# Mutating a minibinder against a pyrroline-5-carboxylate reductase domain protein

The target is a pyrroline-5-carboxylate reductase catalytic N-terminal domain-containing protein.

Target sequence: MRIGILGTGNMAAALGAQWASSGHELMVSGRQPAKAEALAQRLGRSVRAGTVAEAVEFGSVVLIAVLSGAVREVLSAAGAESGSFCDKVVVDCSNAVVPGRFVLDLPAGSSMAEQISEQAVGAKVVKAFNLCHESIWRLTPPAFDGRPLLVPLCGDDAGAVEIVRSLVTDIGCEPADGGGLERAPLLEATAAFAIGLWARGVEAQAMLPPFEAADM

Starting binder: SEREERLEELQRQAEEFFEEYVDADADEEESRKAEEKAQELVARFFAENPDITRRTVKSIVLIVLWLRLP

Structure prediction before any mutation:
Amino acid sequence: MRIGILGTGNMAAALGAQWASSGHELMVSGRQPAKAEALAQRLGRSVRAGTVAEAVEFGSVVLIAVLSGAVREVLSAAGAESGSFCDKVVVDCSNAVVPGRFVLDLPAGSSMAEQISEQAVGAKVVKAFNLCHESIWRLTPPAFDGRPLLVPLCGDDAGAVEIVRSLVTDIGCEPADGGGLERAPLLEATAAFAIGLWARGVEAQAMLPPFEAADM
Amino acid sequence: SEREERLEELQRQAEEFFEEYVDADADEEESRKAEEKAQELVARFFAENPDITRRTVKSIVLIVLWLRLP
Repeated sequence: MRIGILGTGNMAAALGAQWASSGHELMVSGRQPAKAEALAQRLGRSVRAGTVAEAVEFGSVVLIAVLSGAVREVLSAAGAESGSFCDKVVVDCSNAVVPGRFVLDLPAGSSMAEQISEQAVGAKVVKAFNLCHESIWRLTPPAFDGRPLLVPLCGDDAGAVEIVRSLVTDIGCEPADGGGLERAPLLEATAAFAIGLWARGVEAQAMLPPFEAADM
Repeated sequence: SEREERLEELQRQAEEFFEEYVDADADEEESRKAEEKAQELVARFFAENPDITRRTVKSIVLIVLWLRLP
């Protein structure tokens, strides 16, 4: 598939490398053209650089790989309000977490994914890949104790969810149906809560025991 | 608690530290340089706060950096 990537940082590089290795065609982009060109060269000959608007035009899938605070500006620069994202599958991996307090920098009950869906008119938004540090996505494969890492997805368009499920599988992870986009705030809250536990030196995954351990 | 207040203070200090080193458009090379500085900050924070485990200090610093890197 053709994948446009908005961003040139660690998430763009980590997911981009996996998808380029799987045979997808990529165009990377960012607010600094030189960084996009450098990233394209590092990812290989099948990866191009362009503007954010060009990457959106290029991709049938668009990954938003910028910090949450940059999302509004980058989407506007890509023509989101004018319909440039119409019918695109848009992957949101952002976390709007306030350091120190580990709360979401968002209105109560909202999400980055829903804000993206509102700004990017006609986009088919899927929330995924927000639960892990970028180094996890670079593993080949991301698997622990012989089990692939689970990646929950939230989205309203069944075709878009199926496409993103295939992109999760391409990395060697296991996709899980997380429900509609209304559940994206729960994924974002999960990230914020786990990050807050990690920031206290706690292994956050330990809060979720195996279902079979419950004596039900 | 006094411990919780100290941890919050370390988080604020880490945030101020990385504000100068990390651009919102940071690439992989800028991120690598920031990670090197993070290791230095971990050593400093642990030396200044020996009653806090190195694991906890490292977690604070790395989480703050993670949240600032795109």

Every structure and binding effect described here is computed, not measured.

Design 1. Q11->W + E28->N. The binder's Q11, in helix 1, rests against target G100 and F102, while its E28, in helix 2, forms salt bridges with target R42 and R138. Following these mutations, predicted binding is sharply reduced. No reliable pose emerges. Losing the charge that pairs with the arginines is a plausible cause, though tryptophan's bulk may contribute.

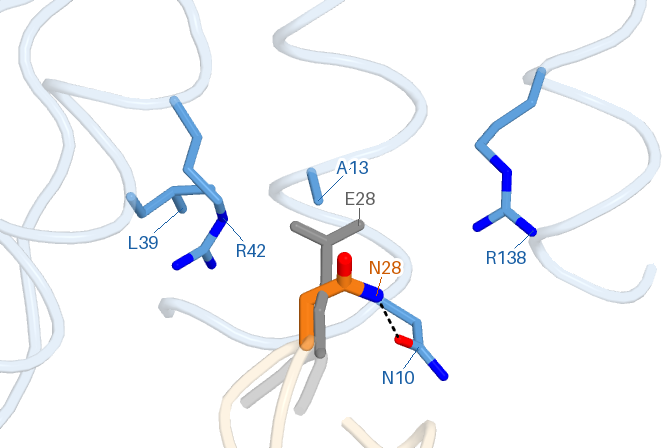
E28->N near target A13, R42 and R138, with the old side chain gray, the new one orange and target residues blue. These views use one predicted model apiece and draw its polar contacts as dashes; the text follows the consensus of the predictions, so the two can differ.

Design 2. R68->P + P70->I. Binder R68 grazes target L67, and the terminal P70 packs against that leucine and makes a backbone hydrogen bond with target N10. Per the model, binding moves far downward from the incumbent, here the starting binder. The pose is uncertain; proline may distort the end of helix 3, or isoleucine may fit poorly.

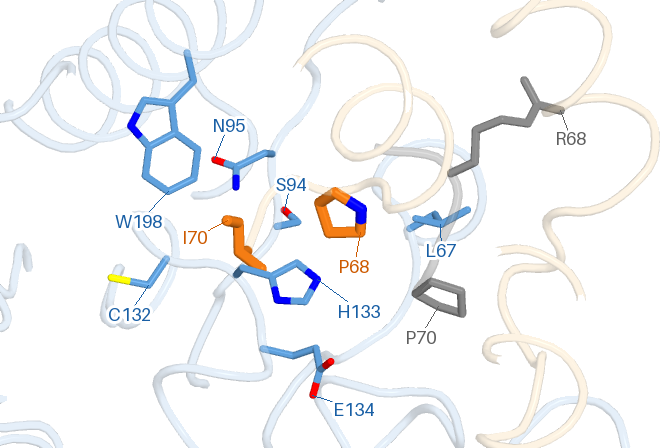
R68->P + P70->I laid onto the earlier pose, near target L67, H133 and W198.

Design 3. I60->H + R68->H. These helix 3 residues lightly touch target A199 and L67, respectively. The pair seems unfavorable to predicted binding. H60 remains peripheral and H68 gains packing on target P99, so the contacts do not explain the decline.

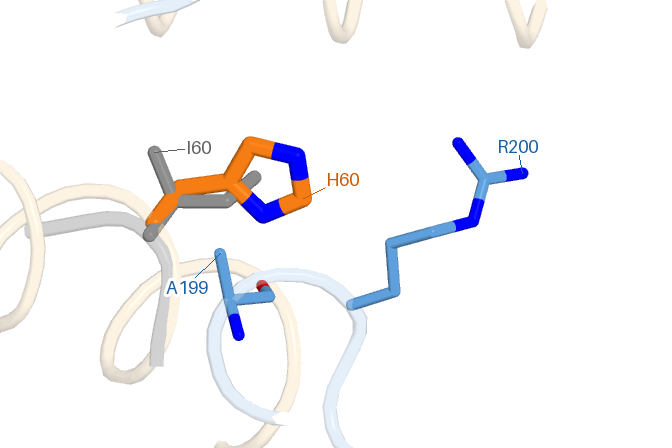
I60->H beside target A199 and R200.

Design 4. E15->R + E35->R. Binder E15 packs on target P99, and binder E35 sits near the like-charged target E134. Following the charge reversals, computed binding is greatly reduced. R35 gains a salt bridge to target E134 and a hydrogen bond to target N10, but approaches target R138, while R15 only brushes the proline. Repulsion and lost packing may outweigh the gains.

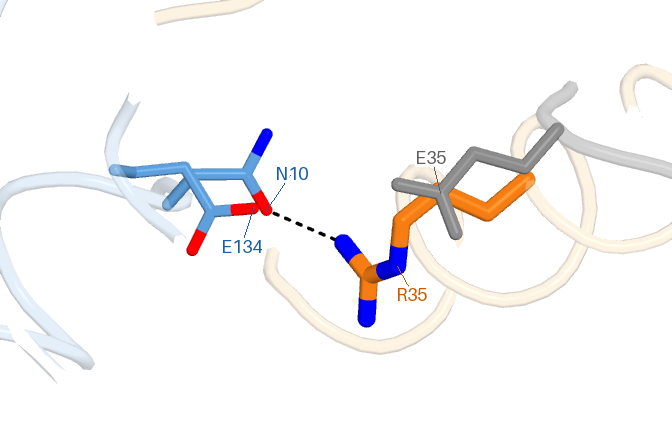
E35->R with target N10 and E134.

Design 5. A26->Y + E30->Y. In the binder, loop residue A26 skims target T8, G9 and K35, and E30 forms a salt bridge with that lysine. Modelled binding moves steeply downward. The binder cannot be placed confidently, perhaps because the rings crowd the loop or the charge pair is gone.

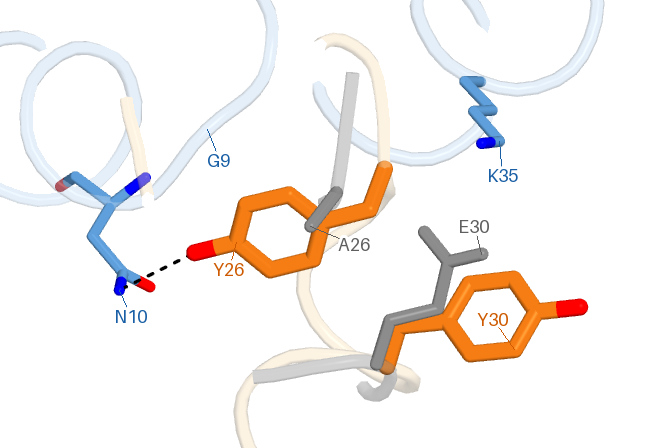
A26->Y + E30->Y near target G9, N10 and K35.

Design 6. D25->F + E30->K. Binder D25 pairs with target R31 and makes a backbone hydrogen bond to target K35, the partner of binder E30. These mutations appear strongly unfavorable in the prediction, which yields no dependable pose. Removing acids and adding a lysine probably suits this positive patch poorly.

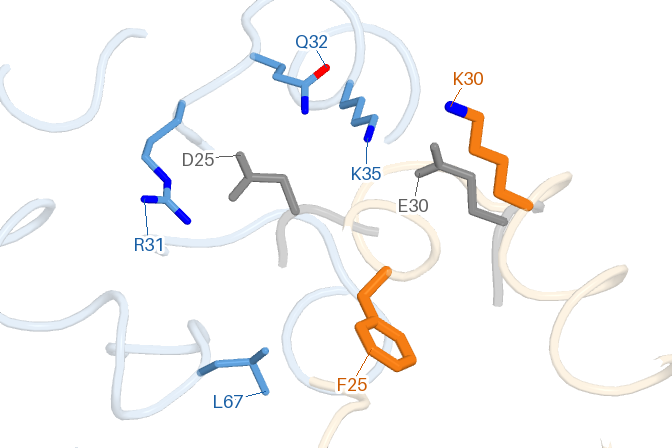
D25->F + E30->K laid onto the earlier pose, near target R31, Q32 and K35.

Design 7. E15->V + R68->F. Binder E15 lies against target P99, while R68 has only its slight contact with target L67. Following these mutations, predicted binding is enhanced, and this design becomes the incumbent. V15 and F68 both pack on target P99. Nonpolar side chains likely suit the proline ring better than charged ones, although neither mutation can be credited alone.

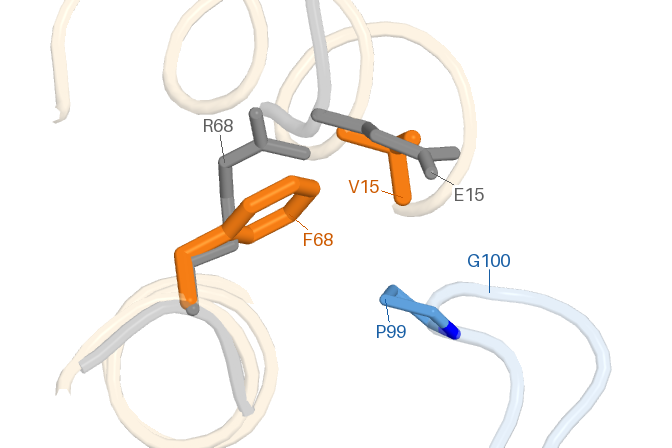
E15->V + R68->F around target P99 and G100.

Design 8. E30->M + P70->K. Binder E30 pairs with target K35, and P70 contacts target N10 and L67. Per the model, binding falls far below the incumbent's. No trustworthy pose results. Methionine cannot keep the salt bridge, and a long, charged lysine may be hard to accommodate in place of proline.

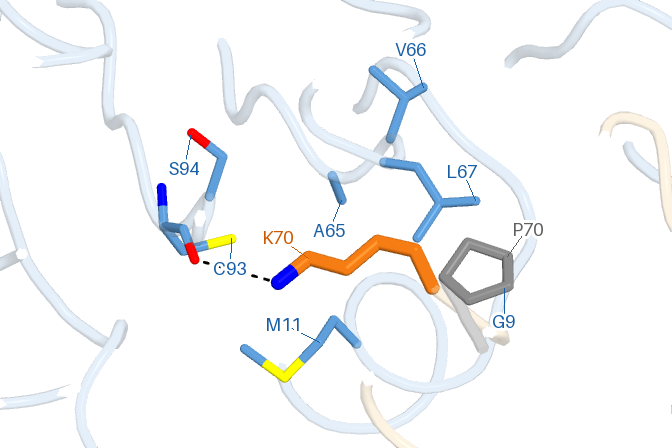
P70->K near target M11, V66 and L67.

Design 9. A26->L + V64->F. Binder A26 grazes target T8, G9 and K35, and V64, in helix 3, grazes target F102. The combination seems highly unfavorable to computed binding. F64 packs on target P99 and F102, but binder V15 loses its packing on P99, and L26 gains nothing. The new ring may displace a useful contact.

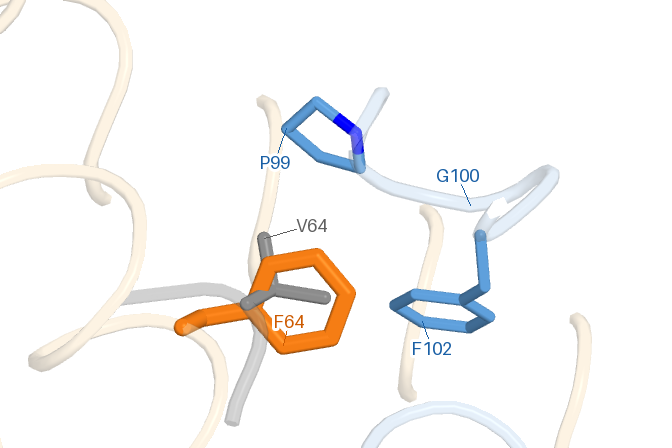
V64->F beside target P99, G100 and F102.

Design 10. E4->D + E28->Y. Binder E4, in helix 1, has no consistent partner, whereas E28 pairs with target R42 and R138. Following the mutations, predicted binding is reduced. D4 gains a salt bridge to target R200, and Y28 packs against R42 and R138 without balancing their charge. That may be a poor trade, and binder S31 also loses its hydrogen bond to target N10.

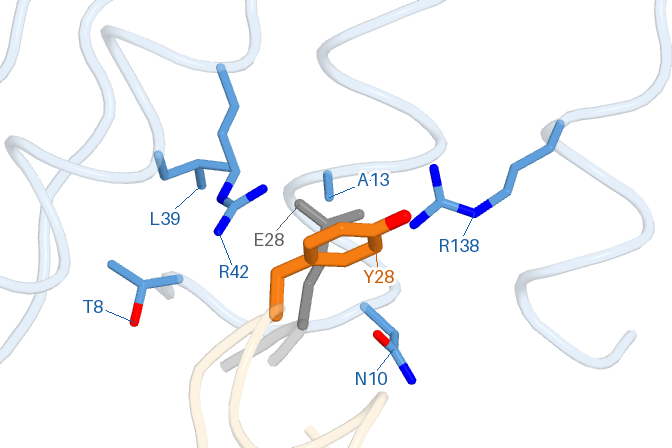
E28->Y among target T8, A13, R42 and R138.

Design 11. L7->F + S31->L. Binder L7, in helix 1, brushes target R200, and S31, in helix 2, hydrogen-bonds to target N10. Modelled binding moves sharply downward, and the pose is unresolved. Leucine lacks serine's hydroxyl and needs more room, a possible cause that cannot be separated from the effect of F7.

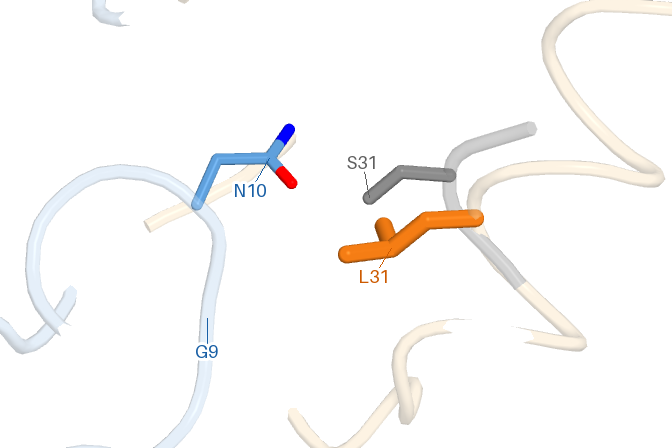
S31->L beside target G9 and N10.

Design 12. D23->V + P70->S. Binder D23, in the loop, just reaches target Q32, while P70 meets target N10 and L67. The pair looks very unfavorable in the model. S70 keeps those partners and adds target M11 and V66, but V23 has no stable contact, and binder D25 and S31 lose hydrogen bonds to target Q32 and N10. Those losses may outweigh the gains.

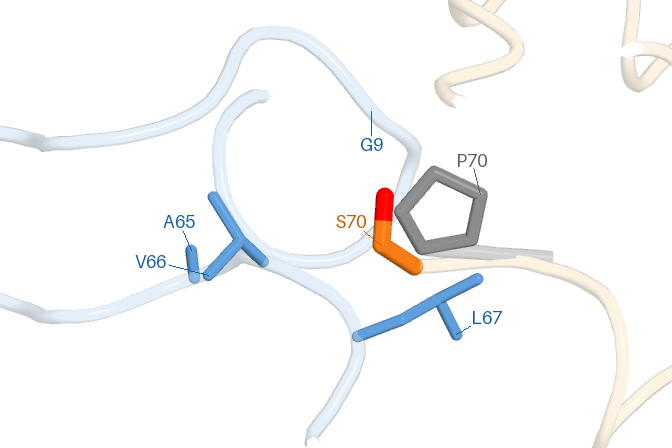
P70->S near target A65, V66 and L67.

Design 13. Q11->R + I63->T. In the incumbent, Q11 only skims target G100, F102, A199 and R200, while I63, in helix 3, packs on target F102, W198 and A199. Following these mutations, computed binding is enhanced, and both carry forward into the new incumbent. R11 packs on target F102 and hydrogen-bonds to the backbone of target A199, despite the like charge of R200 nearby. T63 contacts target I195, W198 and A199, and binder S59 gains a hydrogen bond to the W198 backbone. Arginine's reach and threonine's smaller size may together improve the fit.

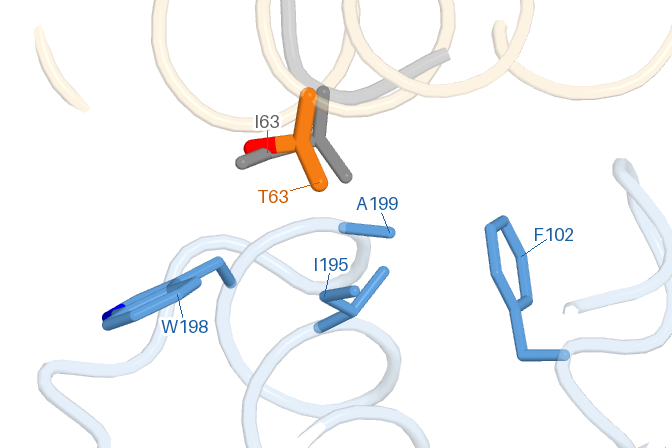
I63->T among target F102, I195, W198 and A199.

Design 14. E28->V + T56->I. Binder E28 bridges target R42 and R138, and T56, in helix 3, grazes target G201. Per the model, binding moves downward from the incumbent. V28 merely packs on R42, I56 stays marginal, and binder R55 loses its salt bridge to target E203. As with the asparagine and tyrosine, the missing charge at position 28 is a likely contributor.

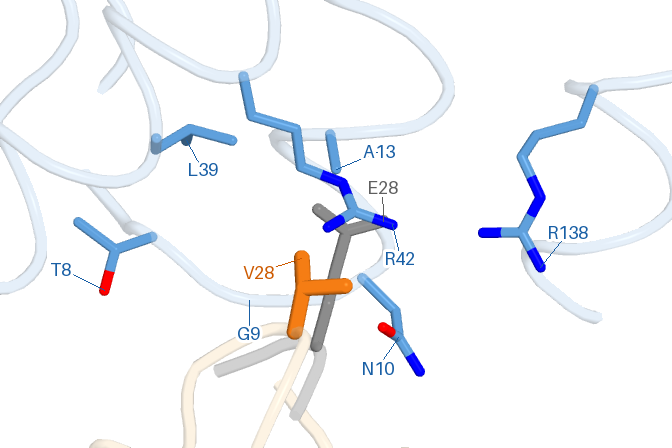
E28->V near target A13, R42 and R138.

Design 15. L67->F + L69->M. The binder's L67 nestles among target V97, P99, F102 and I195, while its L69 lightly touches target N10 and L67. These mutations seem very unfavorable to predicted binding. No convincing pose is found, suggesting that this nonpolar pocket may not accept a rigid ring, though M69 could share the blame.

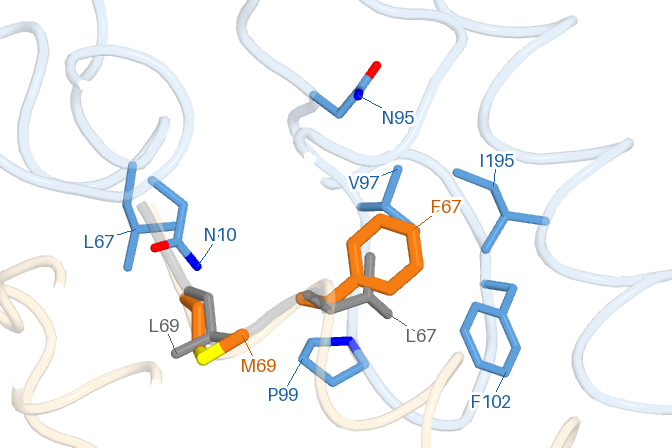
L67->F + L69->M near target N10, V97, P99, F102 and I195.

Design 16. D27->T + L69->I. Binder D27, in the loop, packs on target K35, and L69 skims target N10 and L67. Following the mutations, modelled binding is greatly reduced. T27 barely reaches the lysine, and binder R11 and S31 lose their hydrogen bonds to target A199 and N10. Such scattered losses suggest that the whole binder shifts.

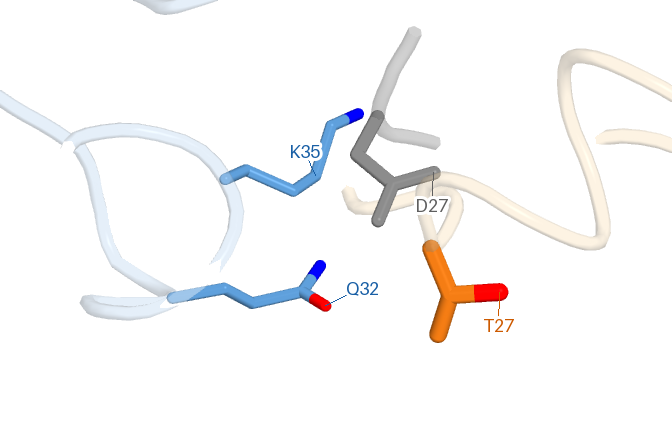
D27->T near target Q32 and K35, with the old binder laid onto the new pose.

Design 17. T63->Y + F68->M. Binder T63 sits against target I195, W198 and A199, and F68 against target P99. Computed binding drops far below the incumbent's. Both replacements keep those partners, but binder R11 loses its hydrogen bond, and binder I60 and W66 lose packing on target R200 and W198, respectively. Tyrosine may wedge the surfaces apart.

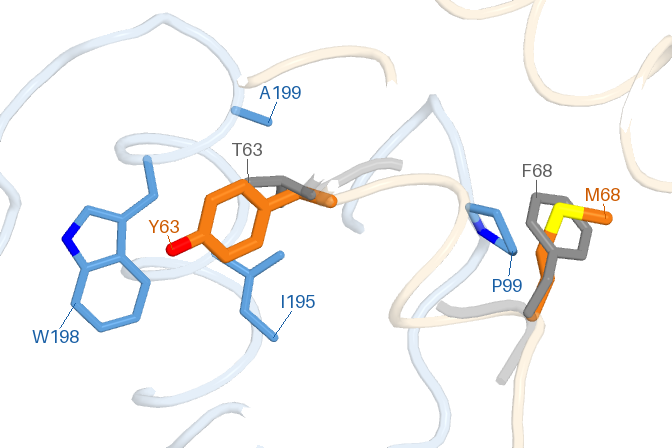
T63->Y + F68->M with target P99, I195, W198 and A199.

Design 18. V15->Y + L67->R. Binder V15 touches target P99, which also lines the pocket holding binder L67. The pair appears strongly unfavorable in the prediction, with no secure pose. Like phenylalanine, arginine may be too large for the pocket, and it would also bury a charge; tyrosine could add crowding.

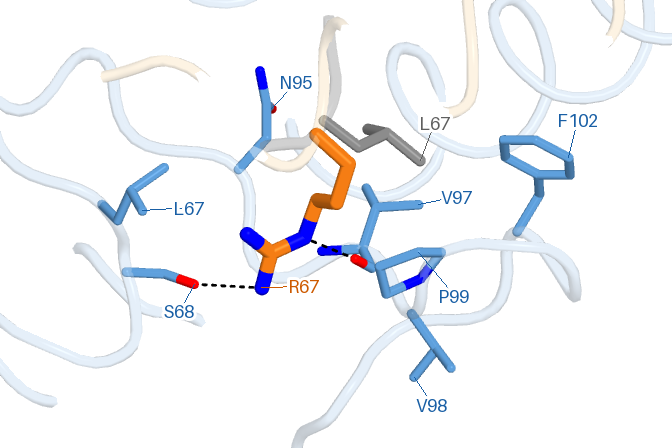
L67->R near target V97, P99 and F102.

The best design overall is design 13, which carries Q11->R + E15->V + I63->T + R68->F. It has a confidently modelled interface and is predicted to bind far better than the starting binder.

Final binder: SEREERLEELRRQAVEFFEEYVDADADEEESRKAEEKAQELVARFFAENPDITRRTVKSIVLTVLWLFLP

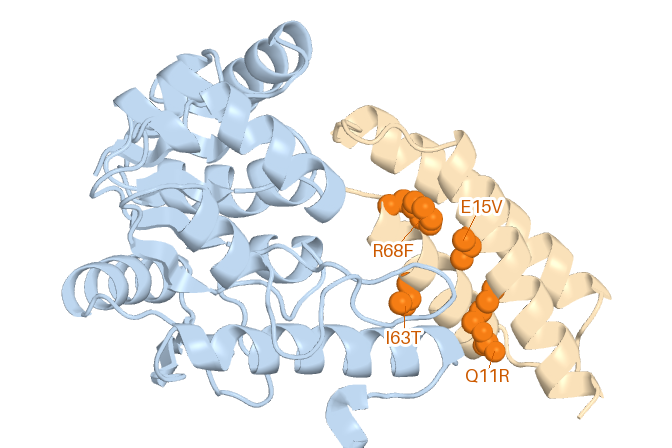
The final complex, with the target pale blue, the binder pale orange and the side chains that differ from the start as orange spheres.

Because mutations come in pairs, preferences at single positions remain inferences. On the target's nonpolar surface, the predictions favor binder V15 and F68 against target P99, leucine at binder position 67 in the pocket formed by target V97, P99, F102 and I195, and a compact residue such as threonine at 63. Binder W66, never varied, covers target C132, H133, I195 and W198, and binder R11 reaches the backbone of target A199.

On the polar side, the predictions favor acids at binder positions 25, 27, 28 and 30, facing target R31, K35, R42 and R138, with binder S31 and P70 hydrogen-bonding to target N10. They argue against removing those acids, enlarging binder positions 26, 63, 64 or 67, replacing P70, or adding a contact at the expense of established ones.